Mutations in a minibinder against Replication factor A protein 3

The target is Replication factor A protein 3 from leotiomyceta: MDQVTPRITSRYLDSFVGQVVMIVGKVAQLRGDTAVVDSDGNITAQLNRESHLTTGNAVQLIGKVNPDLSVKVMDSLDLGSGAAVDMGVYQALVEASHRVREIHF

The starting binder has 63 residues: PPEFRIRRRRKEIVRFLIGQAKQEIKESGDEGEVAALKDLVSKLKKALDLLDFIRELWKEKLQ

Predicted starting complex, target first:
């Protein structure tokens, strides 16, 4: 059984509650053990001790969507300056990925 | 490695959608639709680069 961790943005959160997802976004705020990550809308990320986010940078998060639509972070990857990642490009990738998933099933 | 095969499959899907969008551009008579499709093609081409960029950063992190 071939499992693929879906890539999402903020607008998909309510469709993926309880699932592990990938999110690319820009770190807007850091507040202790939480962050606000902008991925076509704001996402509250609940960080773990190994999460190393930098305000103003792009990040890829891997985490589980909570019922309150926050994301419990399992892993993070710093993508560097937020200017290096075009969120319109990421949004197009997300939309394309979900269109094909519907076709295959 | 399975990770490489999964990423290759995602890139193949993106390339397929680029081809479909280009065909729709050729068949469309609506300037607004053509402009939106060209923007989509441009973004999907850049998405291939984004996937490569993320993959390279993951490889660096795992080492």
């Amino acid at each position: 059984m071939d499992q693929v961790t879906p890539r999402i943005t903020s607008r998909y959160l309510d469709s993926f509650v309880g699932q592990v997802v990938m999110i690319v976004g820009k770190v807007a705020q850091l507040r202790g053990d939480t962050a606000v990550v902008d991925s076509d809308g704001n996402i509250t990320a609940q960080l773990n001790r190994e999460s190393h986010l930098t305000t103003g940078n792009a990040v890829q998060l891997i985490g589980k969507v909570n019922p309150d639509l926050s994301v419990k972070v399992m892993d993070s990857l710093d993508l560097g300056s937020g200017a290096a990642v075009d969120m319109g490009v990421y949004q197009a990738l997300v939309e394309a990925s979900h269109r094909v998933r519907e076709i295959h099933f | 490695p399975p990770e490489f095969r999964i990423r290759r499959r995602r890139k193949e899907i993106v390339r397929f959608l680029i081809g479909q969008a280009k065909q729709e551009i050729k068949e469309s008579g609506d300037e607004g639709e053509v402009a939106a499709l060209k923007d989509l093609v441009s973004k999907l081409k850049k998405a291939l680069d984004l996937l490569d960029f993320i993959r390279e950063l993951w490889k660096e992190k795992l080492q």

The site combines a largely hydrophobic target helix, bearing Val89, Ala92, Leu93 and Ala96, with strands bearing Met22, Ile62, Leu77 and Leu79. Its charged residues include Arg7, Asp75 and Arg99. Two binder helices face it.

All structures and outcomes here come from computation, not from measurement. Every mutation is in the binder, and each mutant is compared with the parent sequence, the best design so far, which stays unchanged unless stated.

Q: How do glutamate in place of Arg10 and lysine in place of Leu57 alter the predicted interaction?

A: It is enhanced, and both are carried forward. Position 10, on the first helix, trades a like-charge encounter with target Arg7 for a salt bridge, plausibly relieving repulsion. Lys57, on the second, lies against target Leu77 and Leu79 as leucine does. Binder Arg9 loses its salt bridge to target Asp2. Neither mutation can be credited alone.

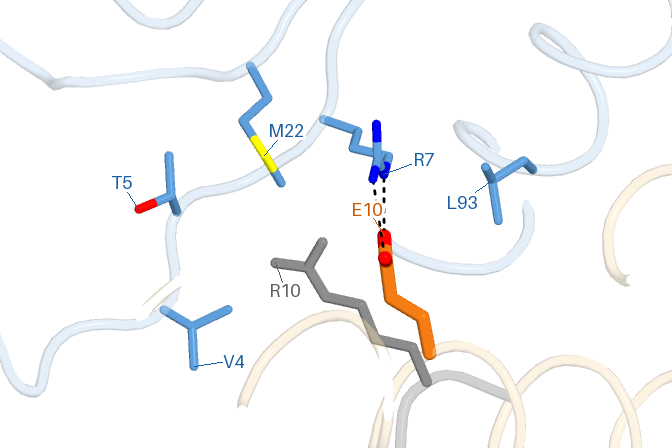
Glutamate (orange) in place of Arg10 (gray), with target residues including Thr5 and Arg7 in blue. Dashes in these pictures mark polar contacts in a single prediction; the text goes by what most predictions agree on, which may be fewer bonds.

Q: Would alanine in place of Glu3, with lysine in place of Leu50, be a gain or a loss for predicted binding?

A: A large loss. Leu50 nestles against target Val85, Val89 and Tyr90, whereas lysine only grazes target Ala84. Ala3 adds faint contact with target Met22 and Ile62. Lost hydrophobic packing is a likely cause, though the mutations are not separated.

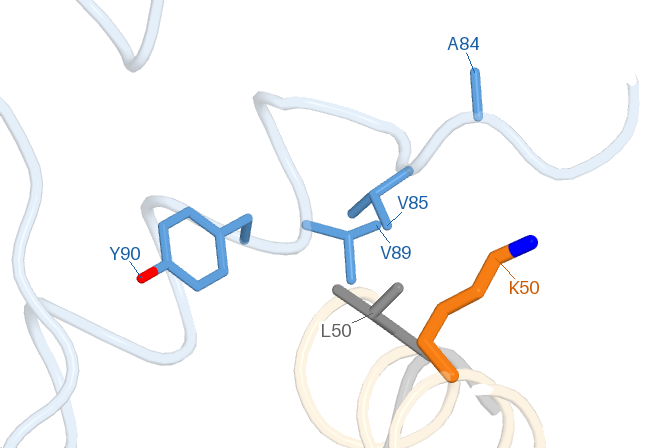
Lysine in place of Leu50, with target Ala84, Val85, Val89 and Tyr90.

Q: With histidine in place of Val14 and serine in place of Lys61, predicted binding stays about equal. True or false?

A: False; it is predicted to worsen. Serine gives up lysine's salt bridge to target Asp75, its hydrogen bond to the Ser76 backbone and most contact with Leu77. His14 gains packing against target Leu93 and Ala96, but binder Leu44 leaves target Ala92. Either mutation could be responsible.

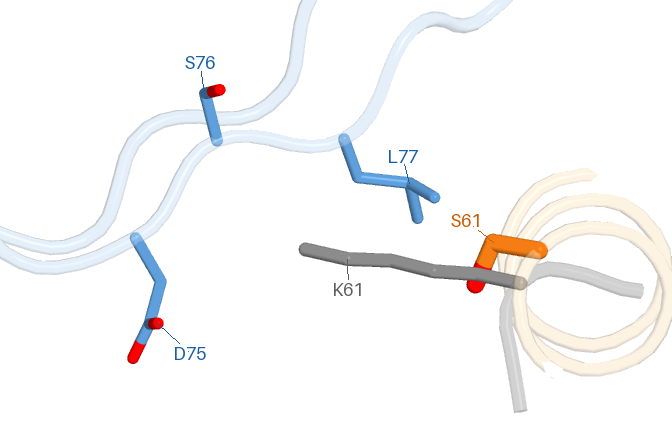
Serine in place of Lys61, with target Asp75, Ser76 and Leu77.

Q: How does phenylalanine in place of Leu40 alter the modelled interaction?

A: It leaves it essentially unaltered. The ring reaches target Ala92 and Arg99, where leucine has no lasting contact, without evident benefit.

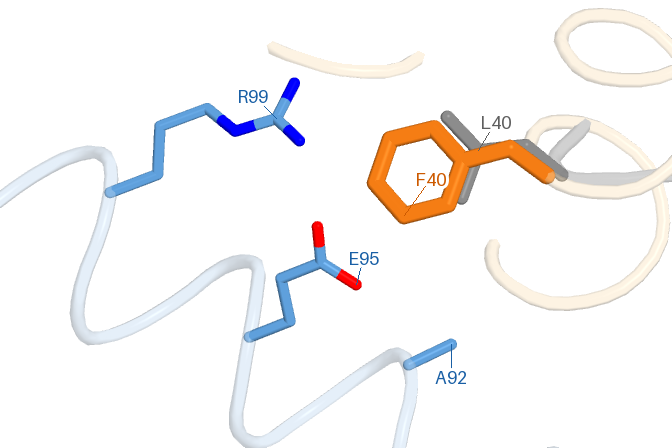
Phenylalanine in place of Leu40, with target Ala92, Glu95 and Arg99.

Q: Would valine in place of Leu17 be a gain or a loss for predicted binding?

A: A gain, and Val17 joins the parent sequence. Both side chains rest on target Ala96, so the contacts do not explain it. The smaller one may fit more easily between the helices.

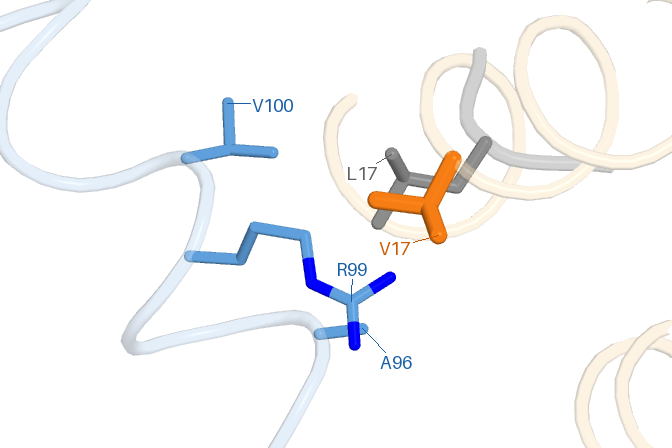
Valine in place of Leu17, with target Ala96, Arg99 and Val100.

Q: A mutant with leucine in place of binder Arg7 and phenylalanine in place of Leu40 roughly matches the parent sequence in predicted binding. True or false?

A: False; it is predicted to bind better, and both are kept. Position 7 exchanges packing against target Gln3 for a light touch on target Arg7. Phe40 settles against target Ala92 and Glu95, and binder Glu24 gains a salt bridge to target Arg99. Phe40 alone makes little difference earlier, which hints at a role for Leu7, but the parent sequence has since changed.

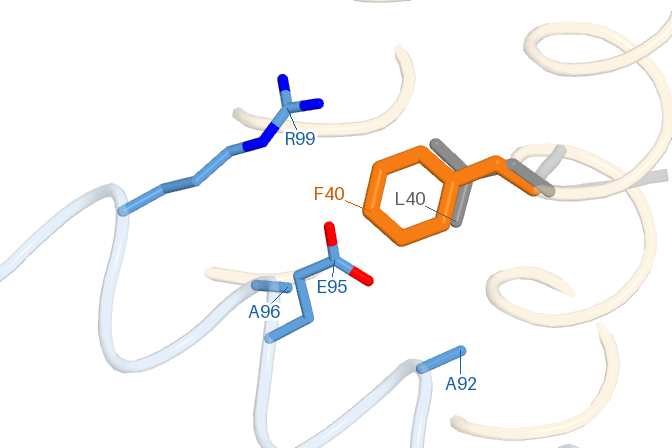
Phenylalanine in place of Leu40, with target Ala92, Glu95, Ala96 and Arg99.

Q: How do methionine in place of Phe40 and tyrosine in place of Trp58 alter the computed interaction?

A: Hardly at all. Tyr58 keeps contact with target Leu77 and hydrogen-bonds to Gln60. Met40 meets target Arg99 instead of Ala92 and Glu95, and binder Ile54 loses target Leu79. Gains and losses may cancel.

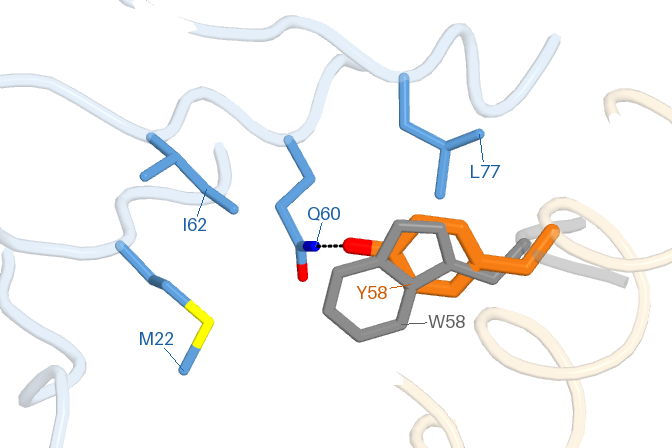
Tyrosine in place of Trp58, with target Gln60 and Leu77.

Q: Would isoleucine in place of Glu3 be a gain or a loss for expected binding?

A: A gain, and Ile3 is carried forward. Glutamate has no stable partner, while isoleucine brushes target Met22, Gln60 and Ile62. Binder Trp58 also gains packing against target Ile62 and Asp75, so the benefit may be partly indirect.

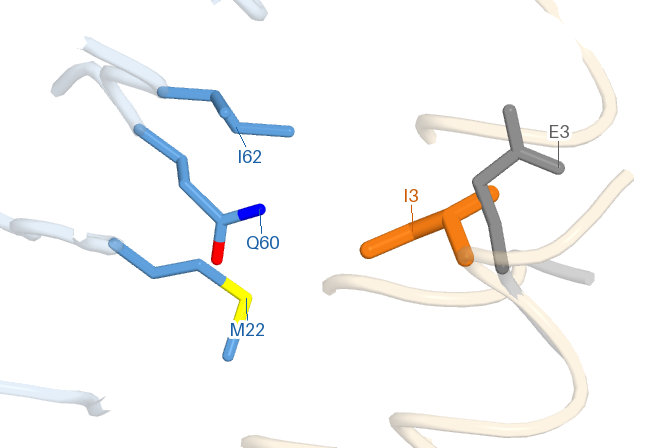
Isoleucine in place of Glu3, with target Met22, Gln60 and Ile62.

Q: Lysine in place of Glu12 and tyrosine in place of Phe53 leave predicted binding about equal. True or false?

A: True. Position 12 stays clear of the target. Tyr53 still lies against target Leu79, adding a hydrogen bond to its backbone and contact with Ala84. That bond may merely replace one with water.

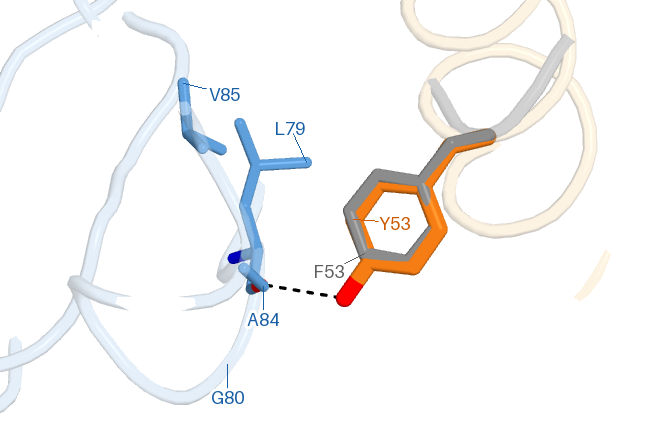
Tyrosine in place of Phe53, with target Leu79 and Ala84.

Q: How does leucine in place of Glu10 alter the predicted interaction?

A: It is diminished. Leucine touches target Arg7 and Leu93 but cannot form the salt bridge. Binder Ile6 also loses target Met22, and binder Trp58 loses target Ile62 and Asp75. A bulky hydrophobic group beside the arginine may unsettle nearby packing.

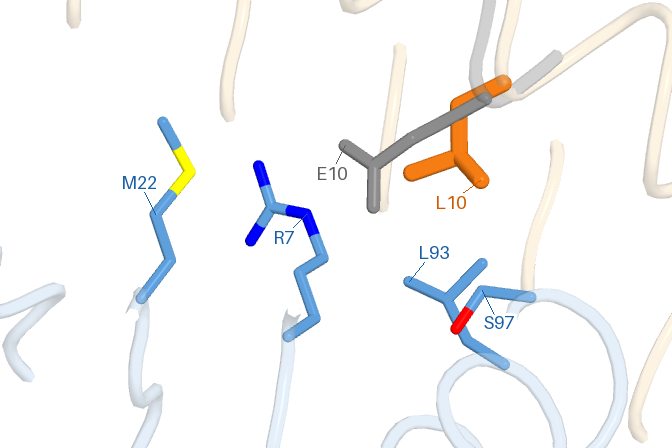
Leucine in place of Glu10, with target Arg7, Met22 and Leu93.

Q: Would serine in place of Ala47 be a gain or a loss for modelled binding?

A: Neither one. Both small side chains only skim target Val89 and Leu93, apparently leaving room for a hydroxyl.

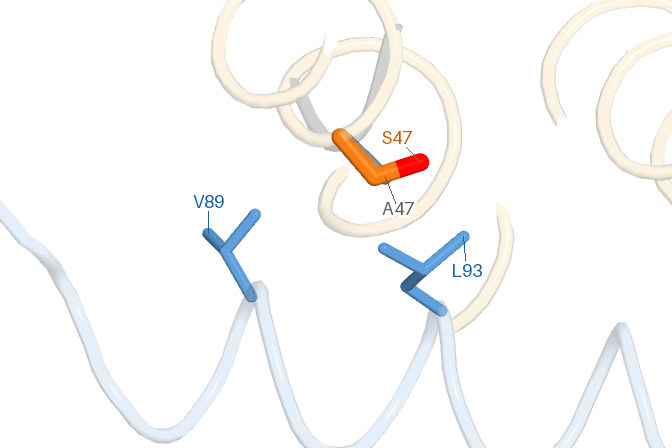
Serine in place of Ala47, with target Val89 and Leu93.

Q: With phenylalanine in place of Ile54, mutant and parent sequence are predicted to bind about equally. True or false?

A: True. The ring retains contact with target Leu79 and extends to Arg7 and Val24. This spot seems to accept more hydrophobic bulk without rewarding it.

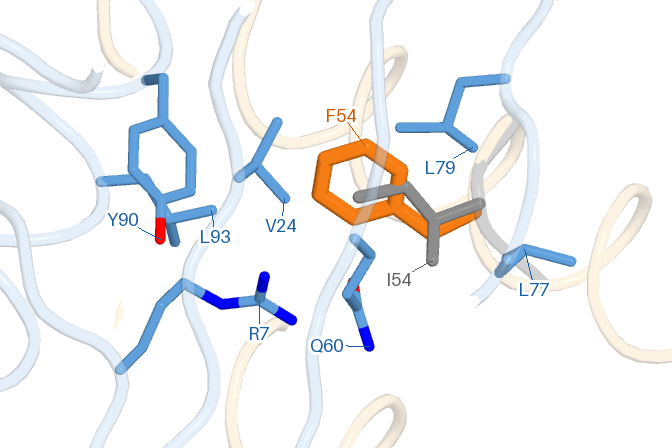
Phenylalanine in place of Ile54, with target Arg7, Val24 and Leu79.

Q: How does arginine in place of Ile54 alter the computed interaction?

A: It is greatly diminished. Arginine hydrogen-bonds to target Gln60 but abandons Leu79 and brings positive charge near target Arg7. Since phenylalanine is tolerated, repulsion and lost hydrophobic contact are likelier causes than size.

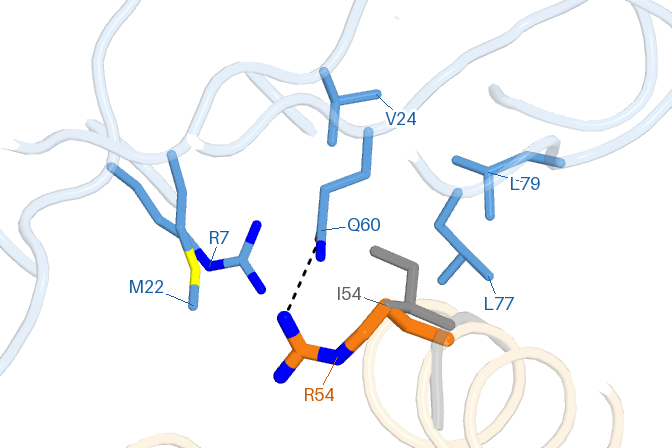
Arginine in place of Ile54, with target Arg7, Gln60 and Leu79.

Q: Would tryptophan in place of Glu12, with arginine in place of Ile13, be a gain or a loss for predicted binding?

A: Neither one. Trp12 only just reaches target Phe105. Arg13 preserves isoleucine's contact with target Val100, perhaps through its hydrocarbon stem.

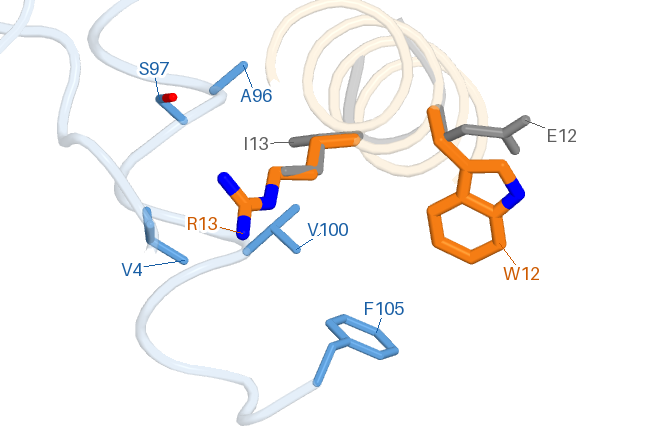
Tryptophan in place of Glu12 and arginine in place of Ile13, with target Val100 and Phe105.

Q: Lysine in place of Phe16 leaves expected binding about equal. True or false?

A: True. The ring's packing against target Ile103 dwindles to a glancing contact, suggesting that it contributes little.

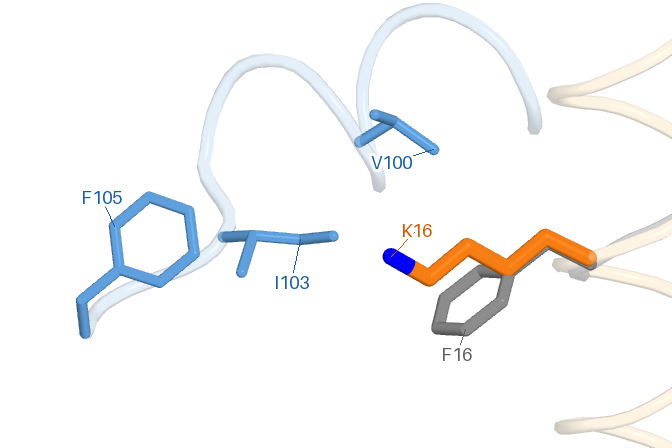
Lysine in place of Phe16, with target Val100, Ile103 and Phe105.

Q: How do lysine in place of Phe16 and proline in place of Gly19 alter the modelled interaction?

A: They leave it about the same. Position 16 loses target Ile103, and position 19 has no partner either way. Proline usually strains a helix, though no cost shows in this prediction.

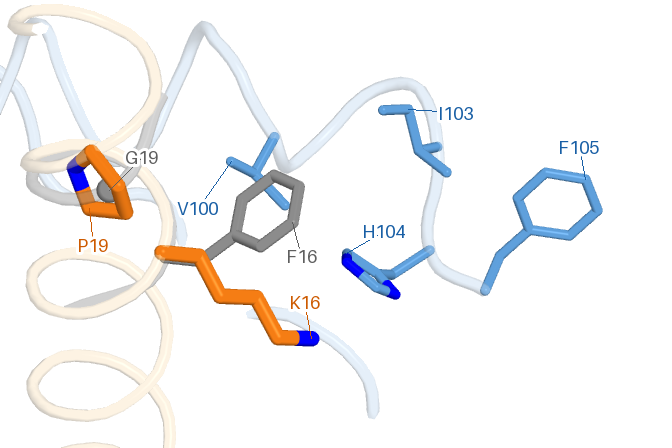
Lysine in place of Phe16 and proline in place of Gly19, with target Ile103 and His104.

Q: Would lysine in place of Glu24 be a gain or a loss for predicted binding?

A: Neither one. The salt bridge to target Arg99 disappears and lysine finds no replacement, so this pairing appears dispensable.

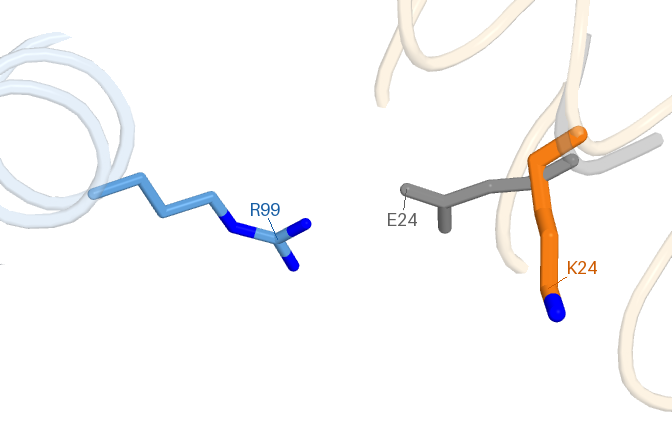
Lysine in place of Glu24, with target Arg99.

Q: Glycine in place of Glu10 and phenylalanine in place of Glu12 leave predicted binding about equal. True or false?

A: True. Neither new residue holds on to the target, and the salt bridge to target Arg7 is gone. The contacts do not explain this tolerance. Avoiding positive charge or hydrophobic bulk at position 10 may matter more than the bridge itself.

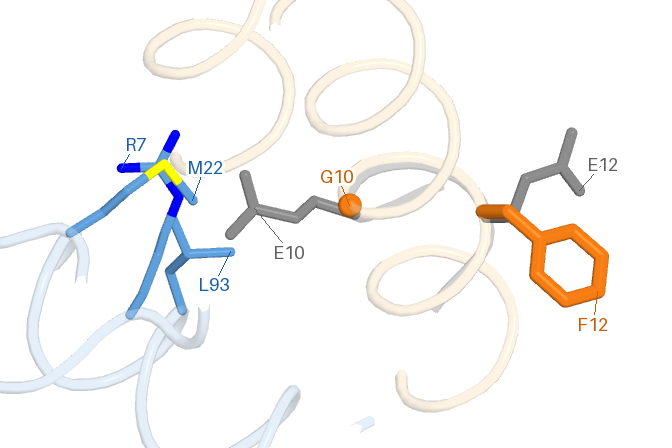
Glycine in place of Glu10 and phenylalanine in place of Glu12, with target Arg7, Met22 and Leu93.

The best design carries Ile3, Leu7, Glu10, Val17, Phe40 and Lys57, has a confidently modelled interface, and is predicted to bind far better than the start: PPIFRILRREKEIVRFVIGQAKQEIKESGDEGEVAALKDFVSKLKKALDLLDFIREKWKEKLQ

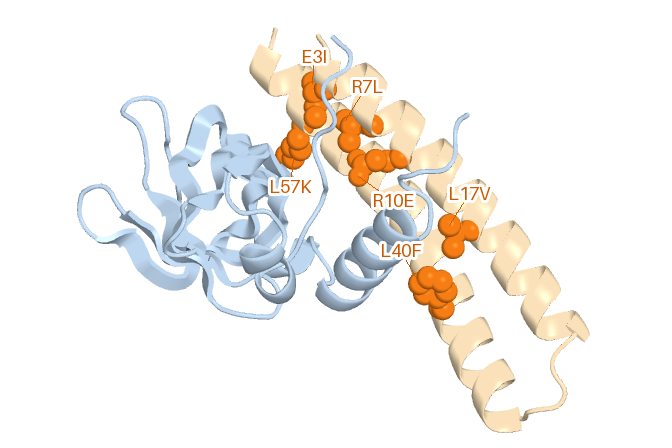
The final complex, with the target pale blue, the binder pale orange and side chains that differ from the start as orange spheres.

The predictions favor a binder whose second helix lays hydrophobic side chains across the site: leucine at 50 against target Val85, Val89 and Tyr90, isoleucine or phenylalanine at 54 against target Leu79, and aromatic rings at 53 and 58 against target Leu79 and Leu77. Binder Lys61 adds a salt bridge to target Asp75, although support for positions 50, 53, 58 and 61 comes only from paired mutations.

On the first helix, they favor isoleucine at 3 near target Met22 and Ile62, valine at 17 against target Ala96, and glutamate at 10 beside target Arg7, with glycine apparently tolerated there. Binder Leu7 and Phe40 are favored as a pair, while positions 12, 16, 24 and 47 accept the changes tried. The predictions argue against leucine at 10, against trading hydrophobic packing for charge at 50 or 54, and against arginine at 10 or 54, close to target Arg7.